# Designing a minibinder against adenine deaminase

Target, adenine deaminase: MREFVMGLPKAELHVHVEGTIEPATAFALAARNGVRLPWATPDELAAAHDFADLQSFLDVYYAVMAVLCTPADFADVADAYLARAAAQGVRHVEMFFDPQAHVARGLPIETVIDGLYAATSTARERHGLTAGLILCMMRDRPVDDAAATLAAALPHVDKLVGVGLDSAEVGYPPGLFAQVFADARAAGLHVVAHAGEEGPAEYVWEAIRTLHVERVDHGLRSLEDPALVAHLVGTGLPLTVCPFSTVRLRGCDTLADHPVARMLRVGLNVSVHSDDPAYFGGYVGDNLDAVRETLGLTVAELQTLAANSFRSSFLPADAVQAHLRGLDEYVSARAQYSEG

Starting binder: MSERERLEEEFFELLREVFSRHSLRDLAEEYIFIRGEGLERGLTPDELFFEFFLFIMERYSEEFEEFRERFSEEELFELFKEFSRDFLRRVFRR

A model of the two together, with the target as the first chain:
């Protein structure tokens, strides 16, 4: 079953590029840039990902980020992720990045965007998949900072597919960003938002009503509001869930408690993603296989989750249909093979 | 349980509630901003983590008011460090 899940054609729509930096990549970039790391080897850094306390986690995260200095560094990080995604059956990616965090380290926003775009624009040739970029605003920074970030990004709008909203949710309702998101939509960008992760179902309603989001990232707390669930089922508005992340970040106690099977069975347009795979112990295929085993998902349910990932993407309709046909062919060939 | 031990447990419970409002990624990104300012001032890693603690205490200042009246900043920082070890072990051991 694991081989079937890993090969199952899927799209990854909820992954943060900053969360994909593996120890070997960090060391290669440190060496290239003459950056000293506090660890002597990639194995020592990998061992340091067994964090003893919050300070050690924060110090590792910062040290890993500090190796990213040039557009080529961002291209290499994204390219390494795309190679891993392709090996897990991913055919299309829409990845998040947080430019405010990199600008805070002194990098020009174009260093980040141009570097990531060099990887996404060559992904078909290099990895046999398509990729796009979603620029996320850190919601717990001032709204004027988000407005300035969008303004700085507008000259590069042809390299982006959308704008998103992430970072600390509670106390920062989506409506604070209504004007920023209106400006993003006016620039031709798709809009999405993290909502209903730690914050209440009311924040999901607000993301829908005030930001006009085309996907809700996470959205688990929508289940607390039957009227919201009915609305999401009726519209087919996508929700991107990240089981390993949710368990690790206390959205649920164990993987067995994760609601993805229930969400699927009540008719929500839900799909499975990895969020920050270098920190949460697995990429998209690992997340999908673990929920399959733990929650008892059928092949038909796995196919529906994969189909939802393509339908929820910002690909043109004909590209989506081609992926859905490829998905049907994959499952049919596997089912025919298993009958012998 | 002494009055002091009870207040310490209440402080840990409040920290758990406060941290339930954050992801590790958003905390790490806030730390990037703090380190940018602190490195210009020549702060050590432990001093930078103390600045992060102060950021948390200040952001939730109304919630932590009673504890600032009953404990020194250094005492609260030691409790915060104890919390930070326990919190991370739960996050990464699931």

All structures and changes in binding described here come from computation, not from experiment.

## Helix 2 and the neighbouring helices

Step 1 applies R25→K/E29→R/F33→G to the starting binder, and predicted affinity falls sharply. In the baseline, binder R25 hydrogen-bonds to target H16 and forms salt bridges with D166, D275 and D276. Binder E29 lies near the like-charged target D98, while binder F33 covers target Q100, A104, M138 and R141. The variant cannot be placed reliably, so any explanation is tentative: lysine may not reproduce arginine's spread of bonds, and glycine both removes a ring and tends to loosen a helix.

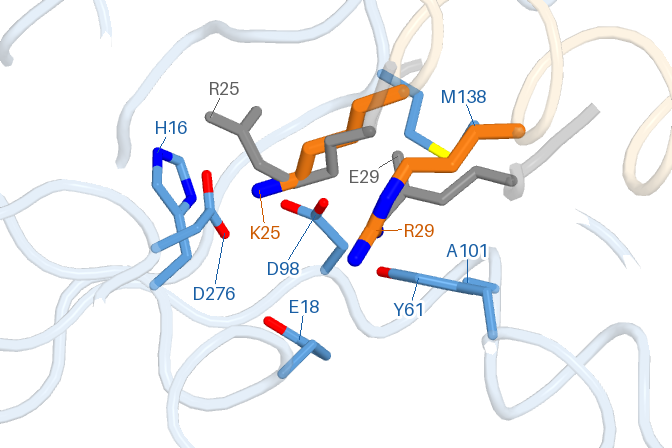
R25→K and E29→R overlaid on the baseline pose, with old side chains gray, new ones orange and target residues, including H16, D98 and D276, blue. Only one of the repeated predictions is pictured each time, with dashes for its possible hydrogen bonds; a bond that most other predictions lack is treated as absent in the text.

Step 2, F33→Q/F49→Q/R94→M, is predicted to impair binding. Binder F49, on helix 3, normally rests against target L54, Q55 and L58, and binder R94 pairs with target D253. Replacing aromatic rings with polar amides while removing that charge plausibly costs both packing and attraction, though the variant's pose is too uncertain to confirm it.

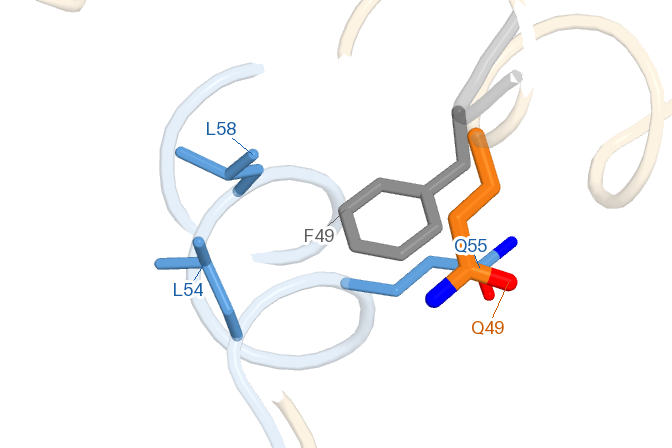
F49→Q overlaid on the baseline pose beside target L54, Q55 and L58.

With F33→I/L39→E/L88→M in step 3, predicted affinity rises, and this design becomes the baseline. Binder L39 only grazes target Y62, whereas E39 lies against it and forms a hydrogen bond. On helix 5, the longer, flexible M88 keeps leucine's contacts with target F51, D53 and L54 and also reaches F57. Binder I33 covers less than the ring it replaces, retaining target A104 and R141. The gains may outweigh that loss, but no mutation is tested alone.

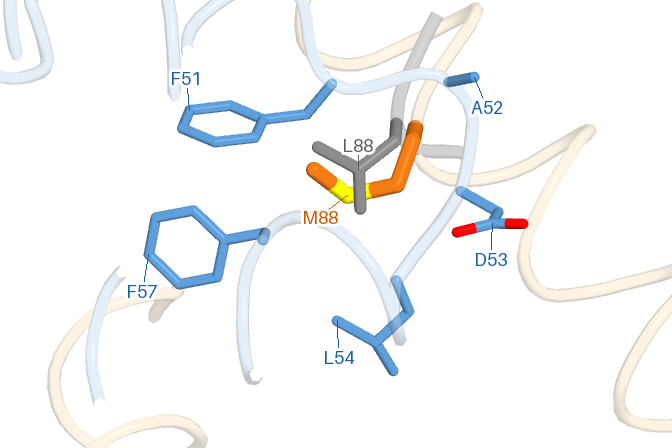
L88→M among target F51, D53, L54 and F57.

Step 4 introduces R35→I/M88→W/R94→A, and the result is expected to be a much weaker binder. Isoleucine cannot replace the salt bridge from binder R35 to target D59, and tryptophan may be too bulky for the methionine's niche. Binder R94 only brushes target D50 in this baseline, so it has little to lose. No dependable pose is available to check these ideas.

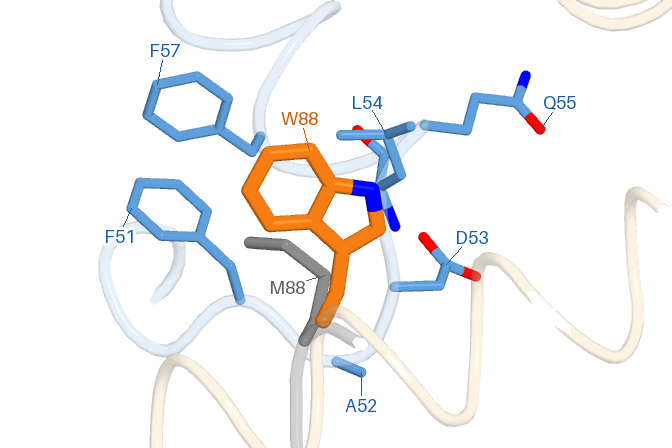
M88→W overlaid on the baseline pose near target F51, D53, L54 and F57.

Step 5, E30→I/F80→V/R85→Q, is inferior by the score. Binder I30 removes a negative charge near target D140 but finds no lasting contact, V80 gives up a faint touch on target L54, and Q85 stays against target D53. These local changes do not explain the result well. Elsewhere, binder I32 loses target R105, while binder S84 and F87 gain contacts around target L54.

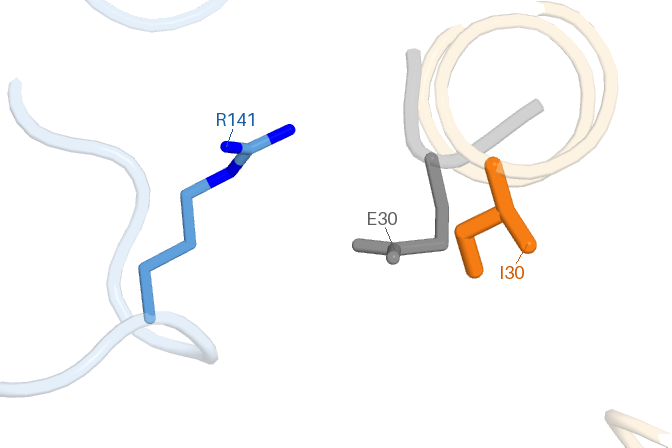
E30→I with target R141.

In step 6, R21→V/I33→Y/R93→Y is expected to hurt binding badly. Baseline R21 leans on target V170, and binder R93 hydrogen-bonds to the backbone of target D253. Both interactions may be lost, although the variant has no trustworthy pose. Size alone is a poor argument against Y33, since the starting binder accommodates phenylalanine there.

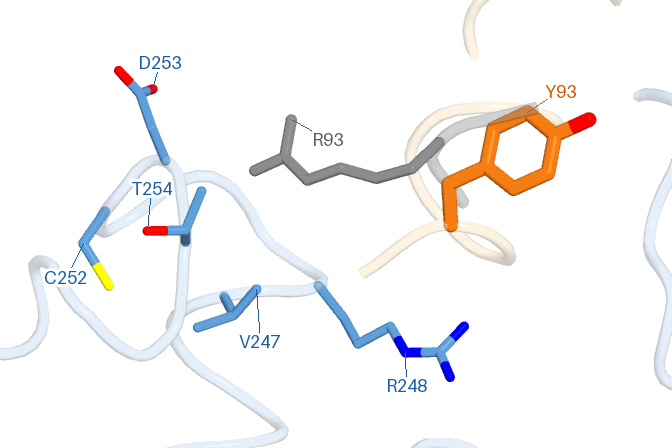
R93→Y overlaid on the baseline pose near target V247, R248, C252 and D253.

## The middle of helix 2

Step 7 makes D26→S/E29→F/R85→K, which is predicted to improve binding greatly and is carried forward as the baseline. Binder E29 sits close to target E18, D98 and D166, all acidic. F29 removes that repulsion and spreads across target Q100, A101, A104, M138 and R141, much the same surface that F33 covers in the starting binder.

At binder position 26, serine trades contacts with target S167 and A168 for a hydrogen bond to D140, while binder K85 remains on target D53. Exchanging a mismatched charge for a well-seated ring is the likeliest source of the gain, but its share is not isolated.

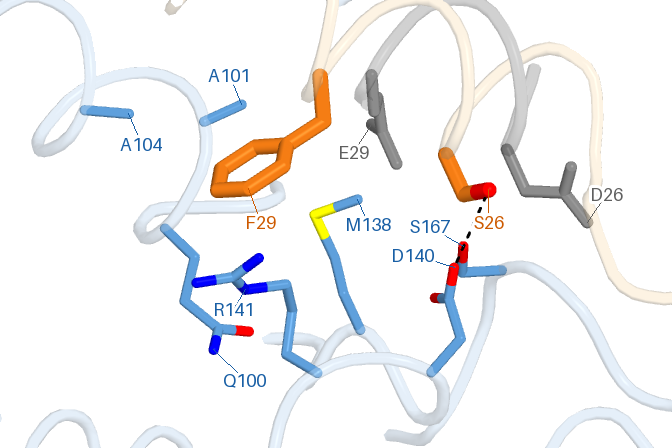
E29→F and D26→S with target Q100, A101, A104, M138, D140, R141 and S167.

Predicted affinity falls in step 8, with I32→L/R35→K/R89→D. Binder L32 keeps target Y61 and Y62 but exchanges R105 for M65. Binder K35 still touches target Y62 yet loses the salt bridge to D59, suggesting that arginine's reach and shape matter as well as its charge. Binder position 89 bonds to target R250 through its own backbone, and that bond survives.

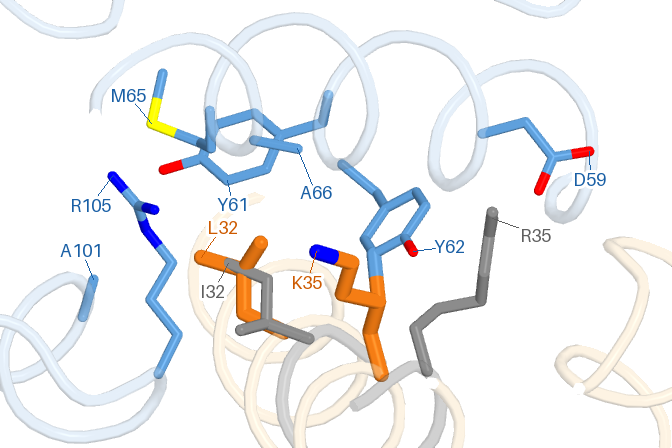
I32→L and R35→K beside target D59, Y61, Y62, M65 and R105.

## Helix 5 and the C-terminal tail

Step 9, F49→L/K85→R/R93→Q, is far inferior by the score. In the current baseline, binder R93 nestles against the target and hydrogen-bonds to the backbone of V247, C252 and D253. Q93 makes no lasting contact at all. The smaller binder L49 also lets go of target L54 and L58, keeping only Q55. Because R85 still lies on target D53, the other two mutations are the more likely causes.

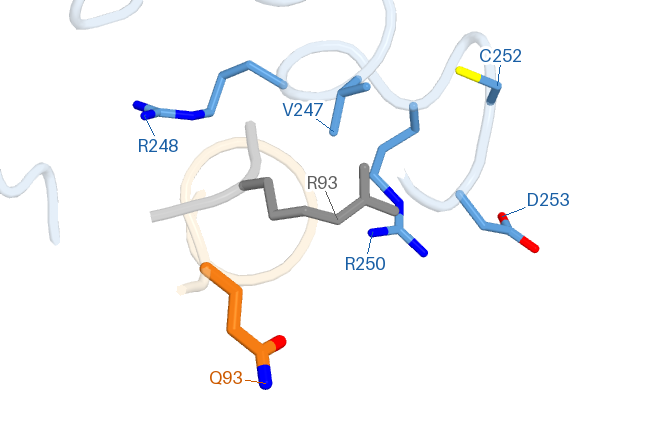
R93→Q with target V247, R248, R250, C252 and D253.

Step 10 brings S23→M/F92→E/R94→F and is predicted to impair binding severely. Binder F92 fits among target F51, R248, L249 and F280, a largely nonpolar site that charged E92 fails to engage. Binder M23 loses serine's hydrogen bonds to target S167 and the A168 backbone. Binder F94 finds target F244 and V247 in place of a salt bridge with D50, but the new packing apparently cannot compensate.

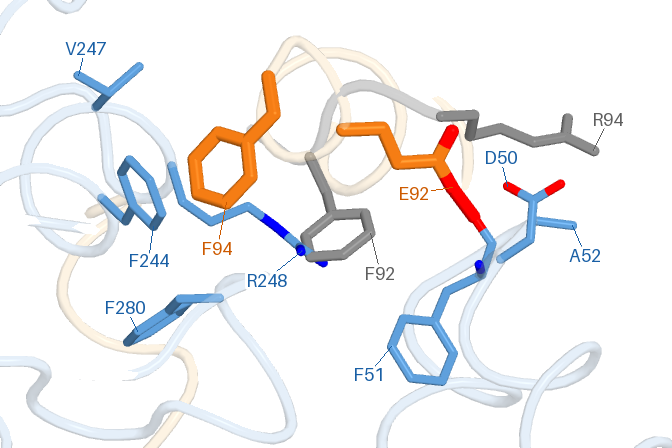
F92→E and R94→F, with the old binder overlaid on the new pose, near target D50, F51, F244, V247 and F280.

After K85→E/M88→F/V91→I in step 11, the design is expected to be a far weaker binder. E85 places a negative charge beside target D53, a plausible penalty. Binder F88 touches the same target residues as methionine, and I91 remains marginal. Nearby, binder S84 loses its backbone-to-backbone bond with target L54, and binder F87 loses its packing there, so the rigid ring may also shift the helix.

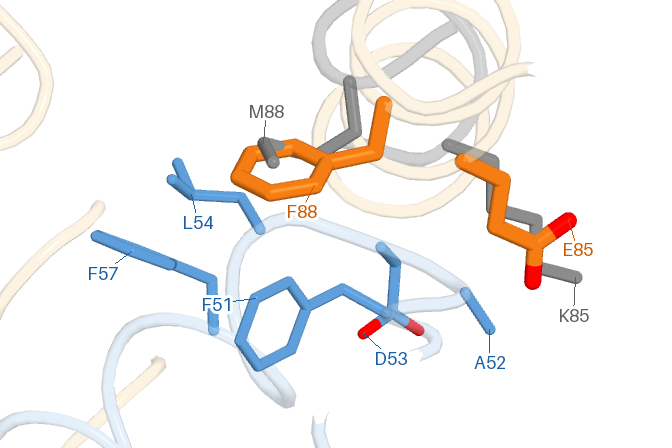
M88→F and K85→E beside target F51, D53, L54 and F57.

## Binder Y31 and the target's L58–Y62 surface

Step 12 combines F29→A/Y31→F/R93→A, and predicted affinity falls steeply. Binder A29 reaches only target M138. Without its hydroxyl, binder residue 31 stays on target L58 and Y62 but cannot hydrogen-bond to D59. Binder A93 retains just a backbone bond to target R248. Each mutation strips away side-chain interactions, so all may contribute.

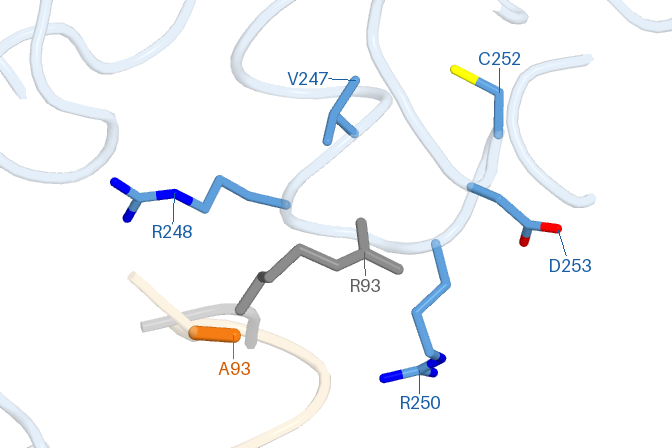
R93→A with target V247, R248, R250, C252 and D253.

Step 13, L24→V/Y31→V/M88→N, is expected to hurt binding greatly. Binder V31 holds target L58 but no longer reaches D59 or Y62. Polar N88 bonds to the backbone of target D50 and leaves L54 and F57. Binder V24 keeps target F57 and adds Y61, so the lost coverage at positions 31 and 88 seems the better explanation.

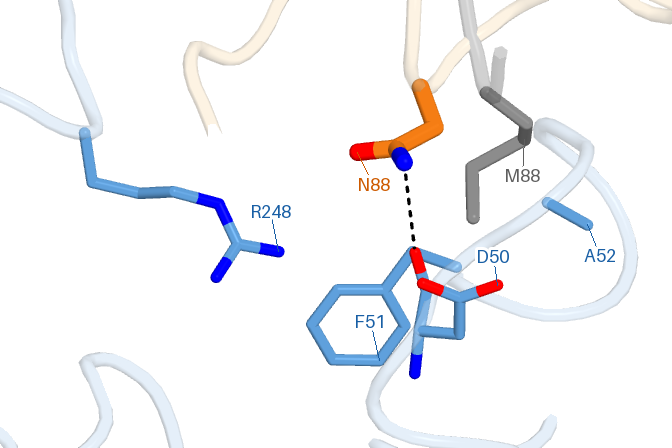
M88→N, with the old binder overlaid on the new pose, near target D50, F51, A52 and R248.

With Y31→G/K85→E/R93→S, step 14 is much inferior by the score. Binder G31 scarcely reaches target L58, E85 again faces the acidic target D53, and the short S93 has no stable partner. Lost packing, charge repulsion and a released tail probably act together.

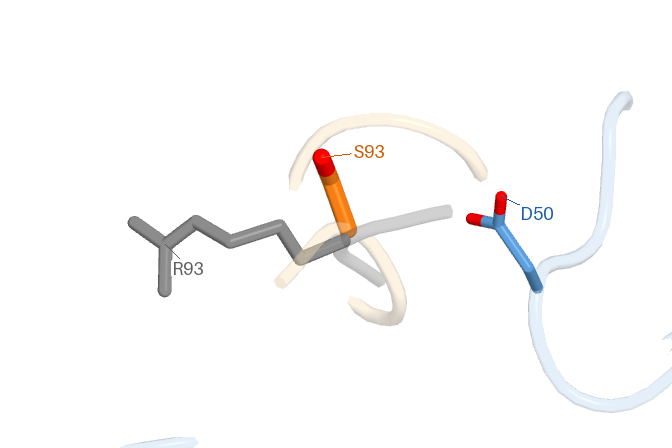
R93→S, with the old binder overlaid on the new pose, and target D50.

## The whole interface

The best design by prediction comes from step 7. It combines F33→I/L39→E/L88→M with D26→S/E29→F/R85→K and is expected to be a much stronger binder than the start.

Final binder: MSERERLEEEFFELLREVFSRHSLRSLAFEYIIIRGEGEERGLTPDELFFEFFLFIMERYSEEFEEFRERFSEEELFELFKEFSKDFMRRVFRR

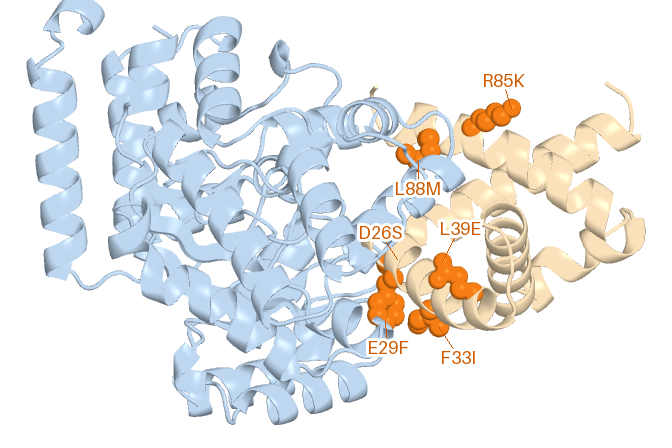
The final complex, with the target pale blue, the binder pale orange and side chains that differ from the start as orange spheres.

Because the mutations come in groups, preferences at single positions are inferences. On binder helix 2, the predictions favor arginine at 25 among target D98, D166 and D276, and phenylalanine at 29 against the surface around target M138. They favor tyrosine at 31 and arginine at 35, both bonding to target D59. Small hydroxyl side chains suit binder positions 23 and 26, and glutamate at 39 can engage target Y62.

The target's nonpolar patch of F51, L54, F57 and L58 is best served by hydrophobic binder residues: phenylalanine at 49 and 92, and flexible methionine at 88. In the binder's tail, arginine at 93 has the length and hydrogen-bond donors to grip the target backbone between V247 and D253.

The predictions disfavor acidic residues at binder positions 29, 85 and 92, smaller replacements for F29, Y31, F49 or R93, and aromatic or polar residues at 88. Even lysine in place of arginine at 25 or 35 appears only in designs predicted to bind more weakly.